# Designing a minibinder for a DNA polymerase beta domain protein

A phenylalanine sits among leucines on a helix of our target, the DNA polymerase beta domain protein region from Burkholderiales. The site around it includes an acidic loop and another hydrophobic patch farther along the helix.

Target sequence: MGMLDTEVSTAIQAFLVKARRVMPIERAFVYGSRARGDARPDSDVDVAVILPGTRGDLIETQRTLSNTAFDVLLETGQLVSPTPIWEEDWEHPEHYTNPRFIKNVRRDGIPV

Starting 64-residue minibinder: MDRLLRAYRRFIRKFFRTLRDSGLTADERRRAIEEFDAWLSEQAPSPARDEARAFFERLAREFR

Structure prediction before any mutation:
Amino acid sequence: MGMLDTEVSTAIQAFLVKARRVMPIERAFVYGSRARGDARPDSDVDVAVILPGTRGDLIETQRTLSNTAFDVLLETGQLVSPTPIWEEDWEHPEHYTNPRFIKNVRRDGIPV
Amino acid sequence: MDRLLRAYRRFIRKFFRTLRDSGLTADERRRAIEEFDAWLSEQAPSPARDEARAFFERLAREFR
Repeated sequence: MGMLDTEVSTAIQAFLVKARRVMPIERAFVYGSRARGDARPDSDVDVAVILPGTRGDLIETQRTLSNTAFDVLLETGQLVSPTPIWEEDWEHPEHYTNPRFIKNVRRDGIPV
Repeated sequence: MDRLLRAYRRFIRKFFRTLRDSGLTADERRRAIEEFDAWLSEQAPSPARDEARAFFERLAREFR
């Protein structure tokens, strides 16, 4: 399990505060290199964001998350890269187009 | 290269990397690219945005 330094943690919280103003995020997990502990200082911060209910419009949701992520990048220098996962897919990965991704986040993700 | 343009390029590169790994269908990927294009067009006008658009269009053509 990887460690998150102060700058990364601050950027994640800035992202979540902003994102929660425009959508209901139930939970979030850092995954990828920062969760594995092999990130470089300039690595992106991969964050899975769990949304309530059944799968919504992925494209529209990602656009909203992108607005938030870009603002955080400009403010902090940290690229927070959000991936929305709806609760139905989180609880039932076999229904997701990429079940292994959800399995990996469940295995390795760091709750934030 | 200025800070804003570097931020755009970093964001654009991450967008395509994420899209490649997403498990989306071809139609969904095409729509995602169109939506990112729209997002970019909505950003404040600047020389950095113009350069970022050119970069985005190049990567979109090379996406495979």

The binder's first helix covers target F70 and reaches D44 in the acidic loop, while its second runs past target I59 and R63. All structures here are predicted, and changes in binding come from a computational model, not from measurement. Each mutant is made from the current lead, the best binder so far.

## Around the phenylalanine

Problem: Binder Y8 rests against target F70, and binder E42 forms a salt bridge with target R63. What does Y8L+E42A do?

Solution: It is predicted to bind worse. L8 touches target F70 and L73, but the bridge disappears and the binder shifts. Either mutation could be responsible.

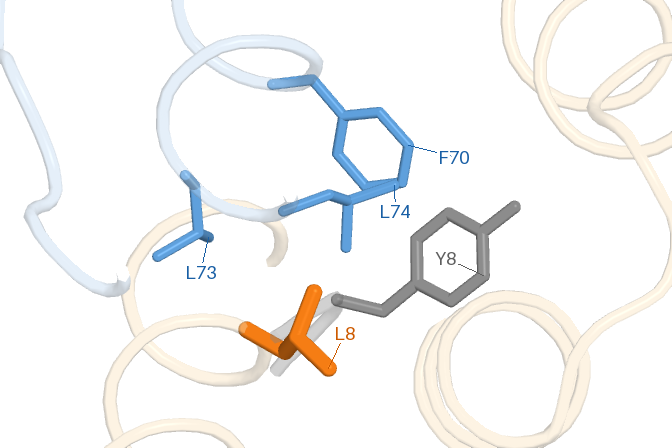
Y8L, with the old side chain gray, the new one orange, and target F70, L73 and L74 blue. Throughout, dashed lines are the polar contacts of just the one model drawn; only those that persist from model to model count as bonds in the text.

Problem: Binder R10 pairs with target D44, hydrogen-bonds to the G77 backbone and touches L79. Binder W39 hydrogen-bonds to target N67 and lies against F70. How does R10V+W39I fare?

Solution: Predicted binding is far weaker. V10 meets target L73 and L79, and I39 meets R63 and N67. Neither side chain can hydrogen-bond, a plausible cost, though their effects cannot be separated.

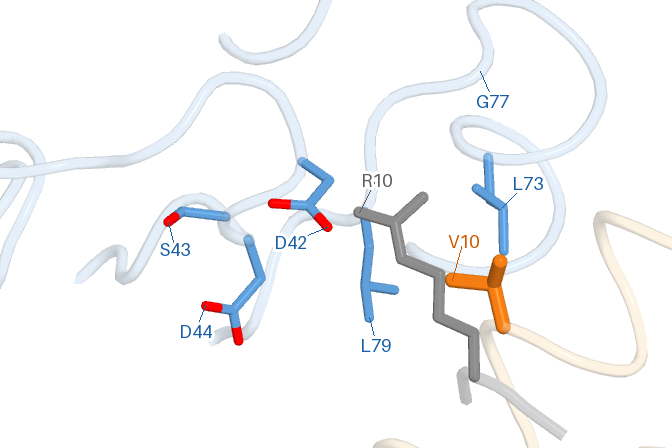
R10V beside target D44, L73, G77 and L79.

## The binder's connecting loop

Problem: Binder T25 has no lasting contact with the target. Does T25P matter?

Solution: Yes, it ranks worse. P25 makes no stable contact either, so the interface offers no explanation. Proline may restrict the loop unfavorably.

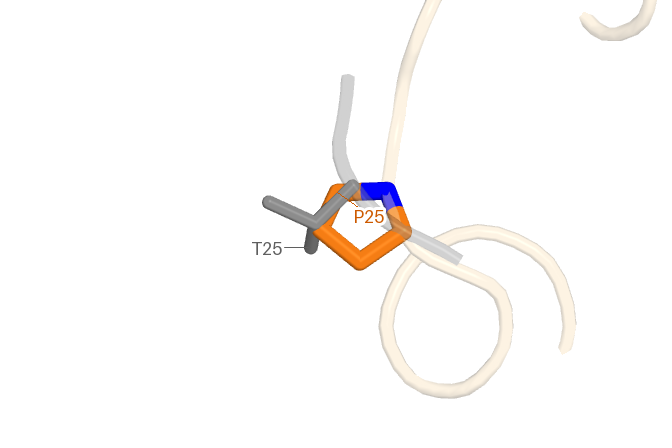
T25P, with no target residue near enough to draw.

## Facing the acidic loop

Problem: R10Q removes the charge that pairs with target D44. What follows?

Solution: Predicted binding is about the same. Q10 touches target L73 and makes no salt bridge, suggesting that this bridge is dispensable.

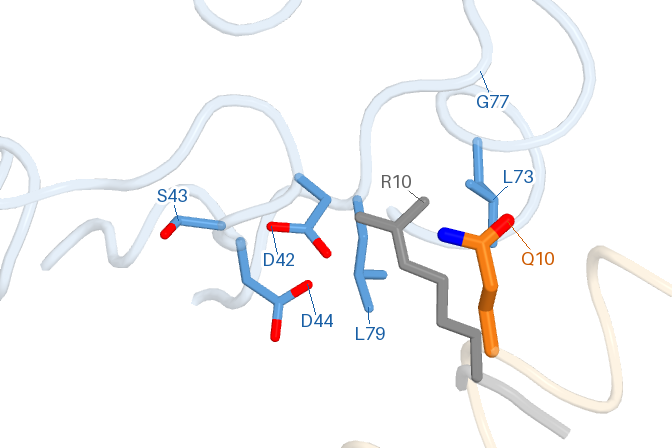
R10Q near target D44, L73 and L79.

Problem: R10K puts a different positive group where arginine meets target D44, G77 and L79. How does it compare?

Solution: It ranks about level with the current lead. K10 loses the bridge, keeps the G77 hydrogen bond and L79 contact, and adds target L73. A long side chain with a polar tip may suffice.

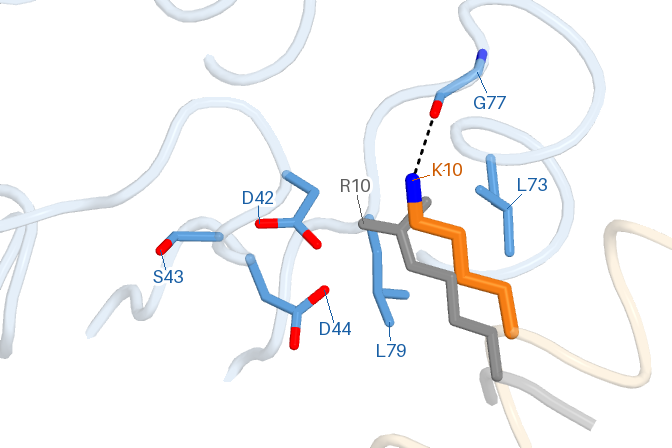
R10K with target D44, L73, G77 and L79.

Problem: Binder Y8 touches target F70, while binder K14 bridges to target D44 and D46 and lies along L79 and S81. What about Y8N+K14Y?

Solution: The predicted loss is large. No reliable binding arrangement emerges, so the new contacts are unknown. Losing the ring at 8, the charge at 14, or both may be the cause.

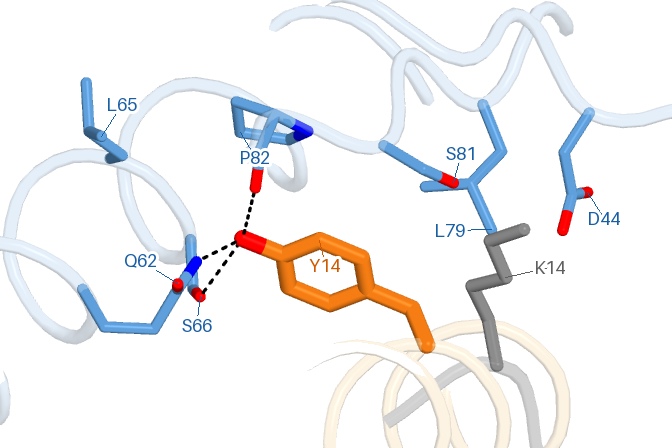
K14Y amid target D44, S66, L79 and S81.

Problem: Y8F+R10K removes a hydroxyl beside target F70 and replaces the arginine at target D44 and G77. Where does it rank?

Solution: It scores far below the current lead. F8 still touches F70 and K10 pairs with D44, but the binder moves and its K14 loses the D44 bridge. Since R10K alone is neutral, the missing hydroxyl seems to matter, at least alongside lysine.

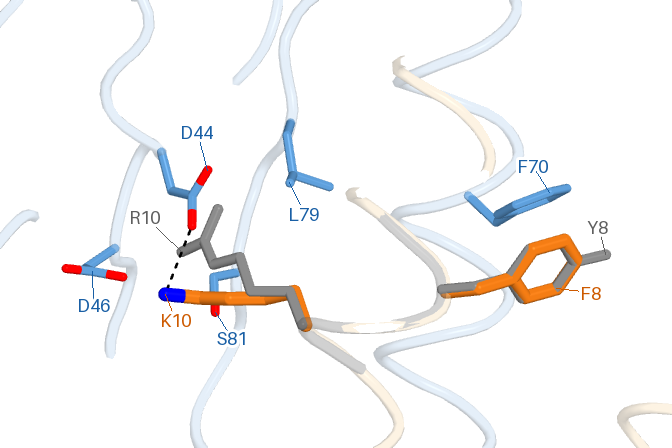
Y8F+R10K near target D44, D46 and F70, with the old binder overlaid on the new pose.

Problem: R10E reverses the charge of the residue paired with target D44. What happens?

Solution: The mutant is predicted to bind far worse. In a shifted arrangement, E10 hydrogen-bonds to target S81 but sits near D44 and D46, which probably repel it.

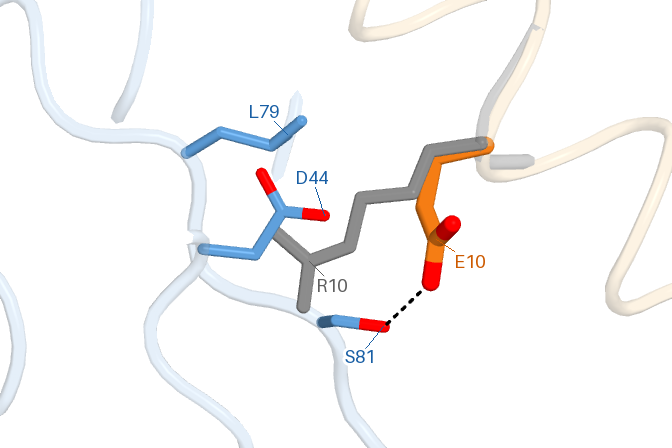
R10E near target D44, L79 and S81, with the old binder overlaid on the new pose.

Problem: R10N offers a short, neutral amide where arginine reaches target D44 and G77. What is the effect?

Solution: Predicted binding is much weaker. N10 hydrogen-bonds to target D44 and S81, but the binder shifts, and its L4 and A7 leave target L74 and L73, respectively. Given glutamine's result, asparagine may be too short.

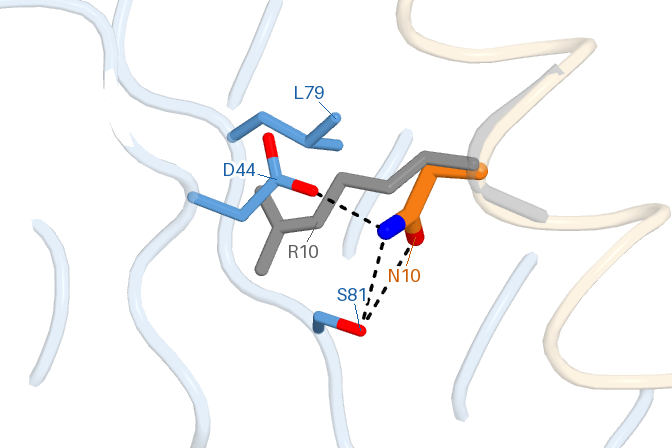
R10N near target D44, L79 and S81, with the old binder superimposed on the new pose.

## From the connecting loop into both helices

Problem: Binder G23 only grazes target T97. What comes of adding a side chain with G23Q?

Solution: The ranking hardly changes. Q23 reaches target N98, but this peripheral contact appears to add little.

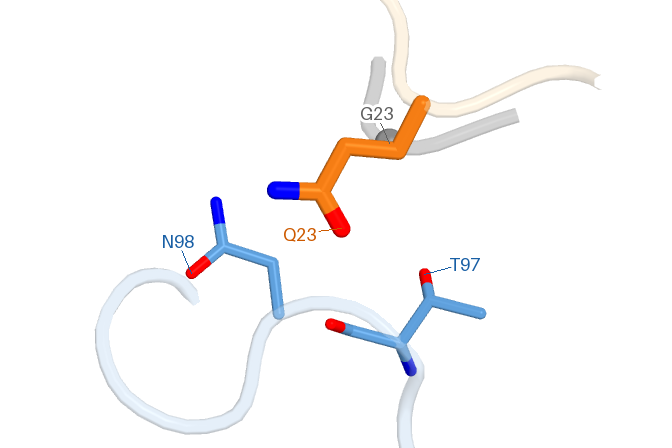
G23Q beside target T97 and N98.

Problem: Binder E28, early in the second helix, has no persistent target partner. How does E28L fare?

Solution: It is predicted to bind better and becomes the current lead. L28 just brushes target I59, and binder W39 gains packing against target N67. These modest changes leave the cause uncertain, though leucine may suit the hydrophobic surroundings better than an acid.

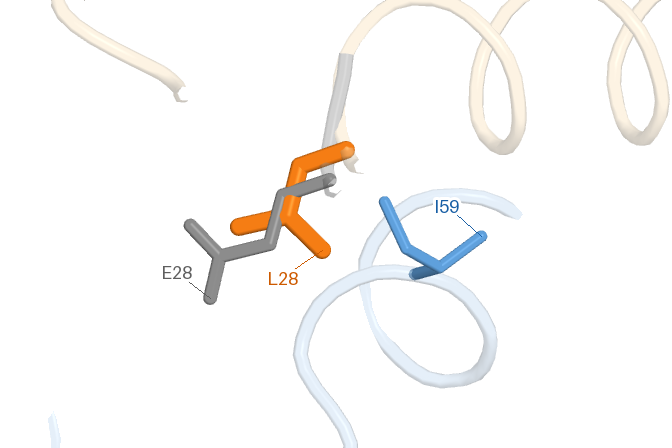
E28L next to target I59.

Problem: With L28 in place, R10L puts a hydrophobic residue where arginine meets target D44, G77 and L79. What results?

Solution: A large predicted loss follows. L10 makes only glancing contact with L79, consistent with this position needing both reach and a polar tip.

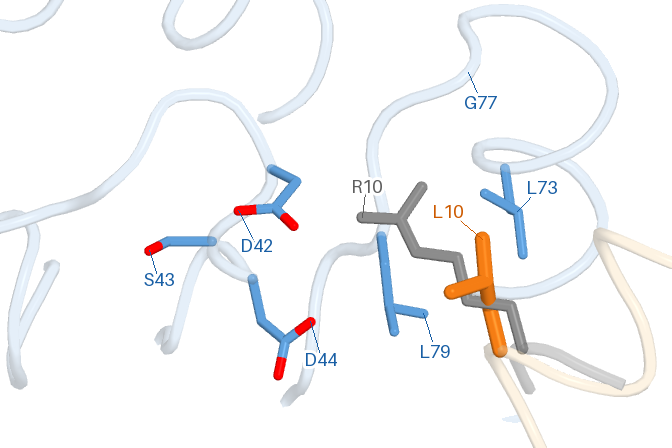
R10L facing target D44, G77 and L79.

Problem: Binder A32 scarcely reaches target I59. What does A32L change?

Solution: Predicted binding is stronger, and L32 joins L28 in the current lead. It nestles against target I59 and Q62, probably filling space that alanine leaves open.

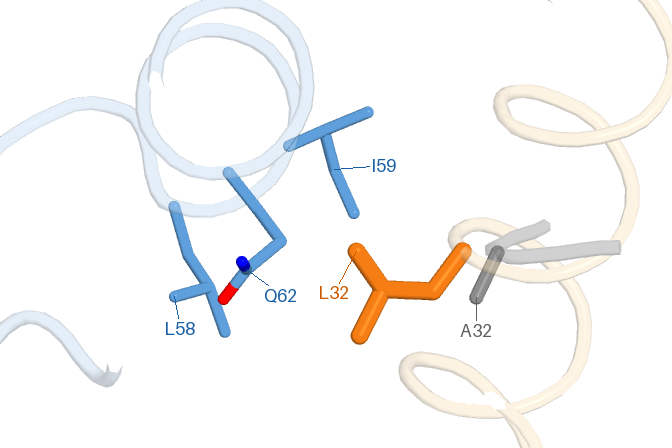
A32L with target L58, I59 and Q62.

Problem: Y8I trades the ring lying against target F70 for a branched aliphatic group. How does it rank?

Solution: It ranks far worse. I8 touches target F70, L73 and L74, yet the binder shifts and its R10 loses the hydrogen bond to target G77. Tyrosine may help seat the whole helix, which extra local contacts cannot replace.

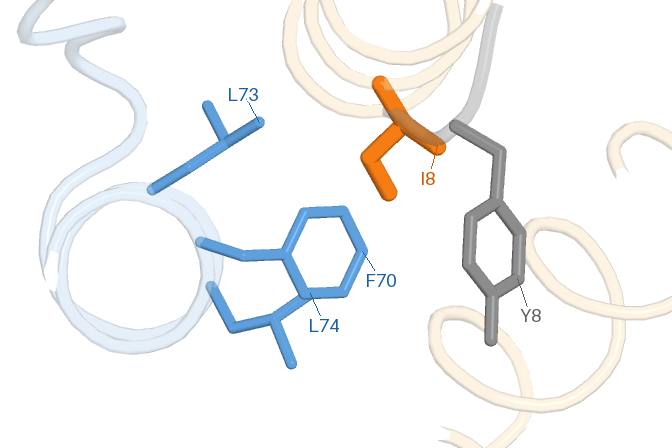
Y8I against target F70, L73 and L74.

## The isoleucine patch and its edge

Problem: Binder R31 leans on target I59. What happens with R31Q?

Solution: Predicted binding is essentially unchanged. Q31 also rests on I59, so the contact seems not to need a charge.

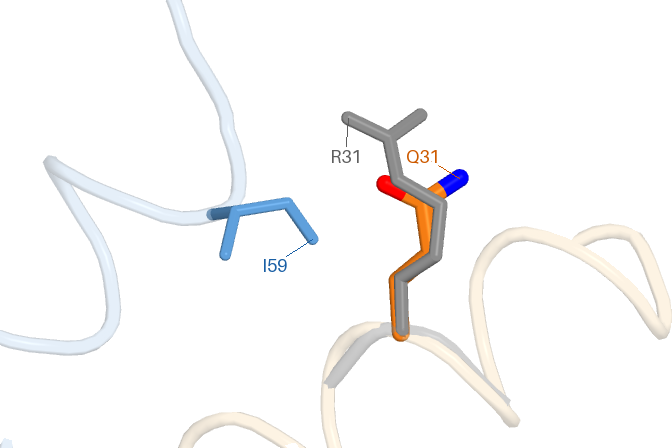
R31Q beside target I59.

Problem: Binder G23 now skims target T97 and N98. Does G23T make a difference?

Solution: It scores about level with the current lead, so glycine stays. T23 hydrogen-bonds to T97 and touches N98, perhaps merely replacing interactions with water.

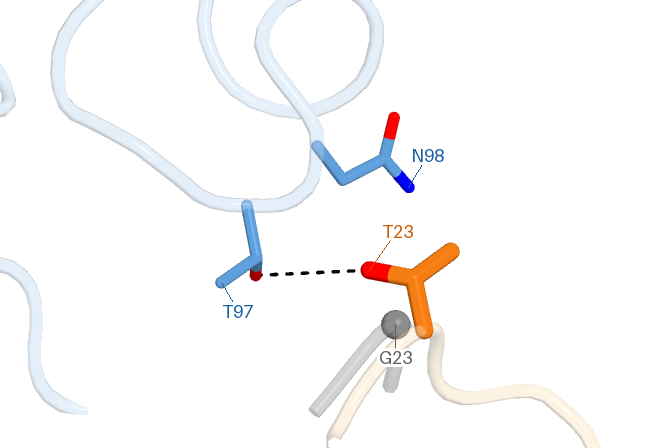
G23T near target T97 and N98.

Problem: Binder D2 has no regular target contact, while binder E35 touches target I59 and forms a salt bridge with R63. What does D2S+E35M do?

Solution: It brings a predicted gain, and both mutations enter the current lead. S2 remains unengaged, while M35 lies across target I59, Q62 and R63. Methionine's flexible, nonpolar chain may outweigh the lost bridge, but neither mutation is tested alone.

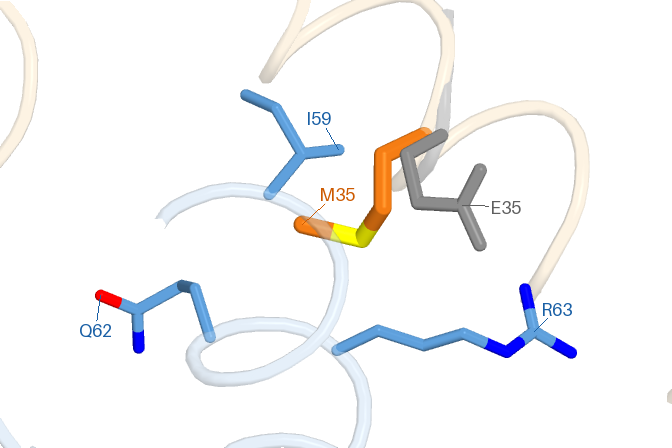
E35M with target I59, Q62 and R63.

Problem: Binder L32 sits against target I59 and Q62. How does the smaller, more polar side chain of L32T compare?

Solution: It ranks about the same, so leucine stays. T32 hardly reaches I59. Binder M35 now covers I59 and Q62, which may make bulk at 32 less important than before.

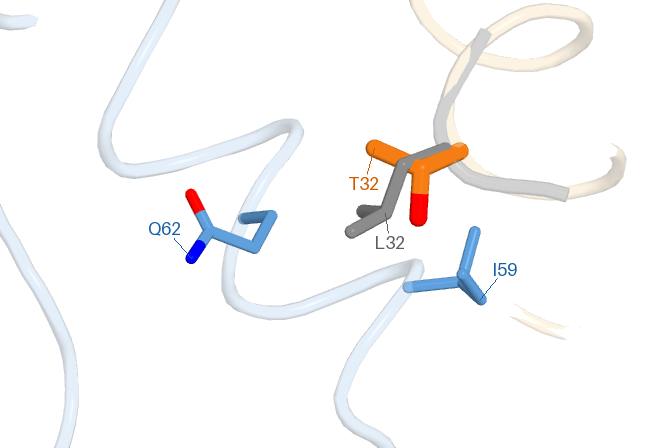
L32T beside target I59 and Q62.

## What this target wants

The best design carries D2S+E28L+A32L+E35M and is predicted to bind far better than the start.

Final sequence: MSRLLRAYRRFIRKFFRTLRDSGLTADLRRRLIEMFDAWLSEQAPSPARDEARAFFERLAREFR

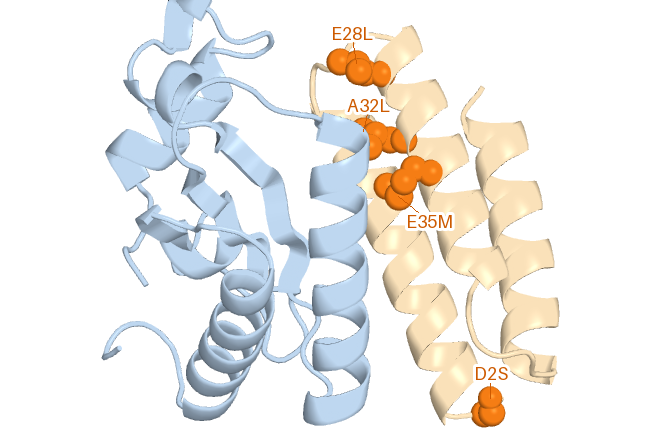
The final complex, with the target pale blue, the binder pale orange and side chains that differ from the start as orange spheres.

The predictions favor keeping aromatic side chains around target F70. The binder supplies Y8, F11 and W39, although F11 is never varied and W39 never alone. Every mutant replacing Y8 ranks worse and either moves the binder or leaves its placement uncertain.

Toward the acidic loop, binder position 10 does best with a long, polar-tipped residue: arginine, lysine or glutamine. Binder K14 and R17 supply positive charge to target D44, and K14 also to D46, though their individual contributions are untested.

The predicted gains cluster near target L58, I59 and Q62, with leucine at binder positions 28 and 32 and, alongside D2S, methionine at 35. In that setting, threonine is also tolerated at 32, while added contacts from position 23 bring no clear benefit in earlier leads. The predictions argue against proline at binder position 25, replacing Y8, and short, acidic or purely hydrophobic side chains at 10.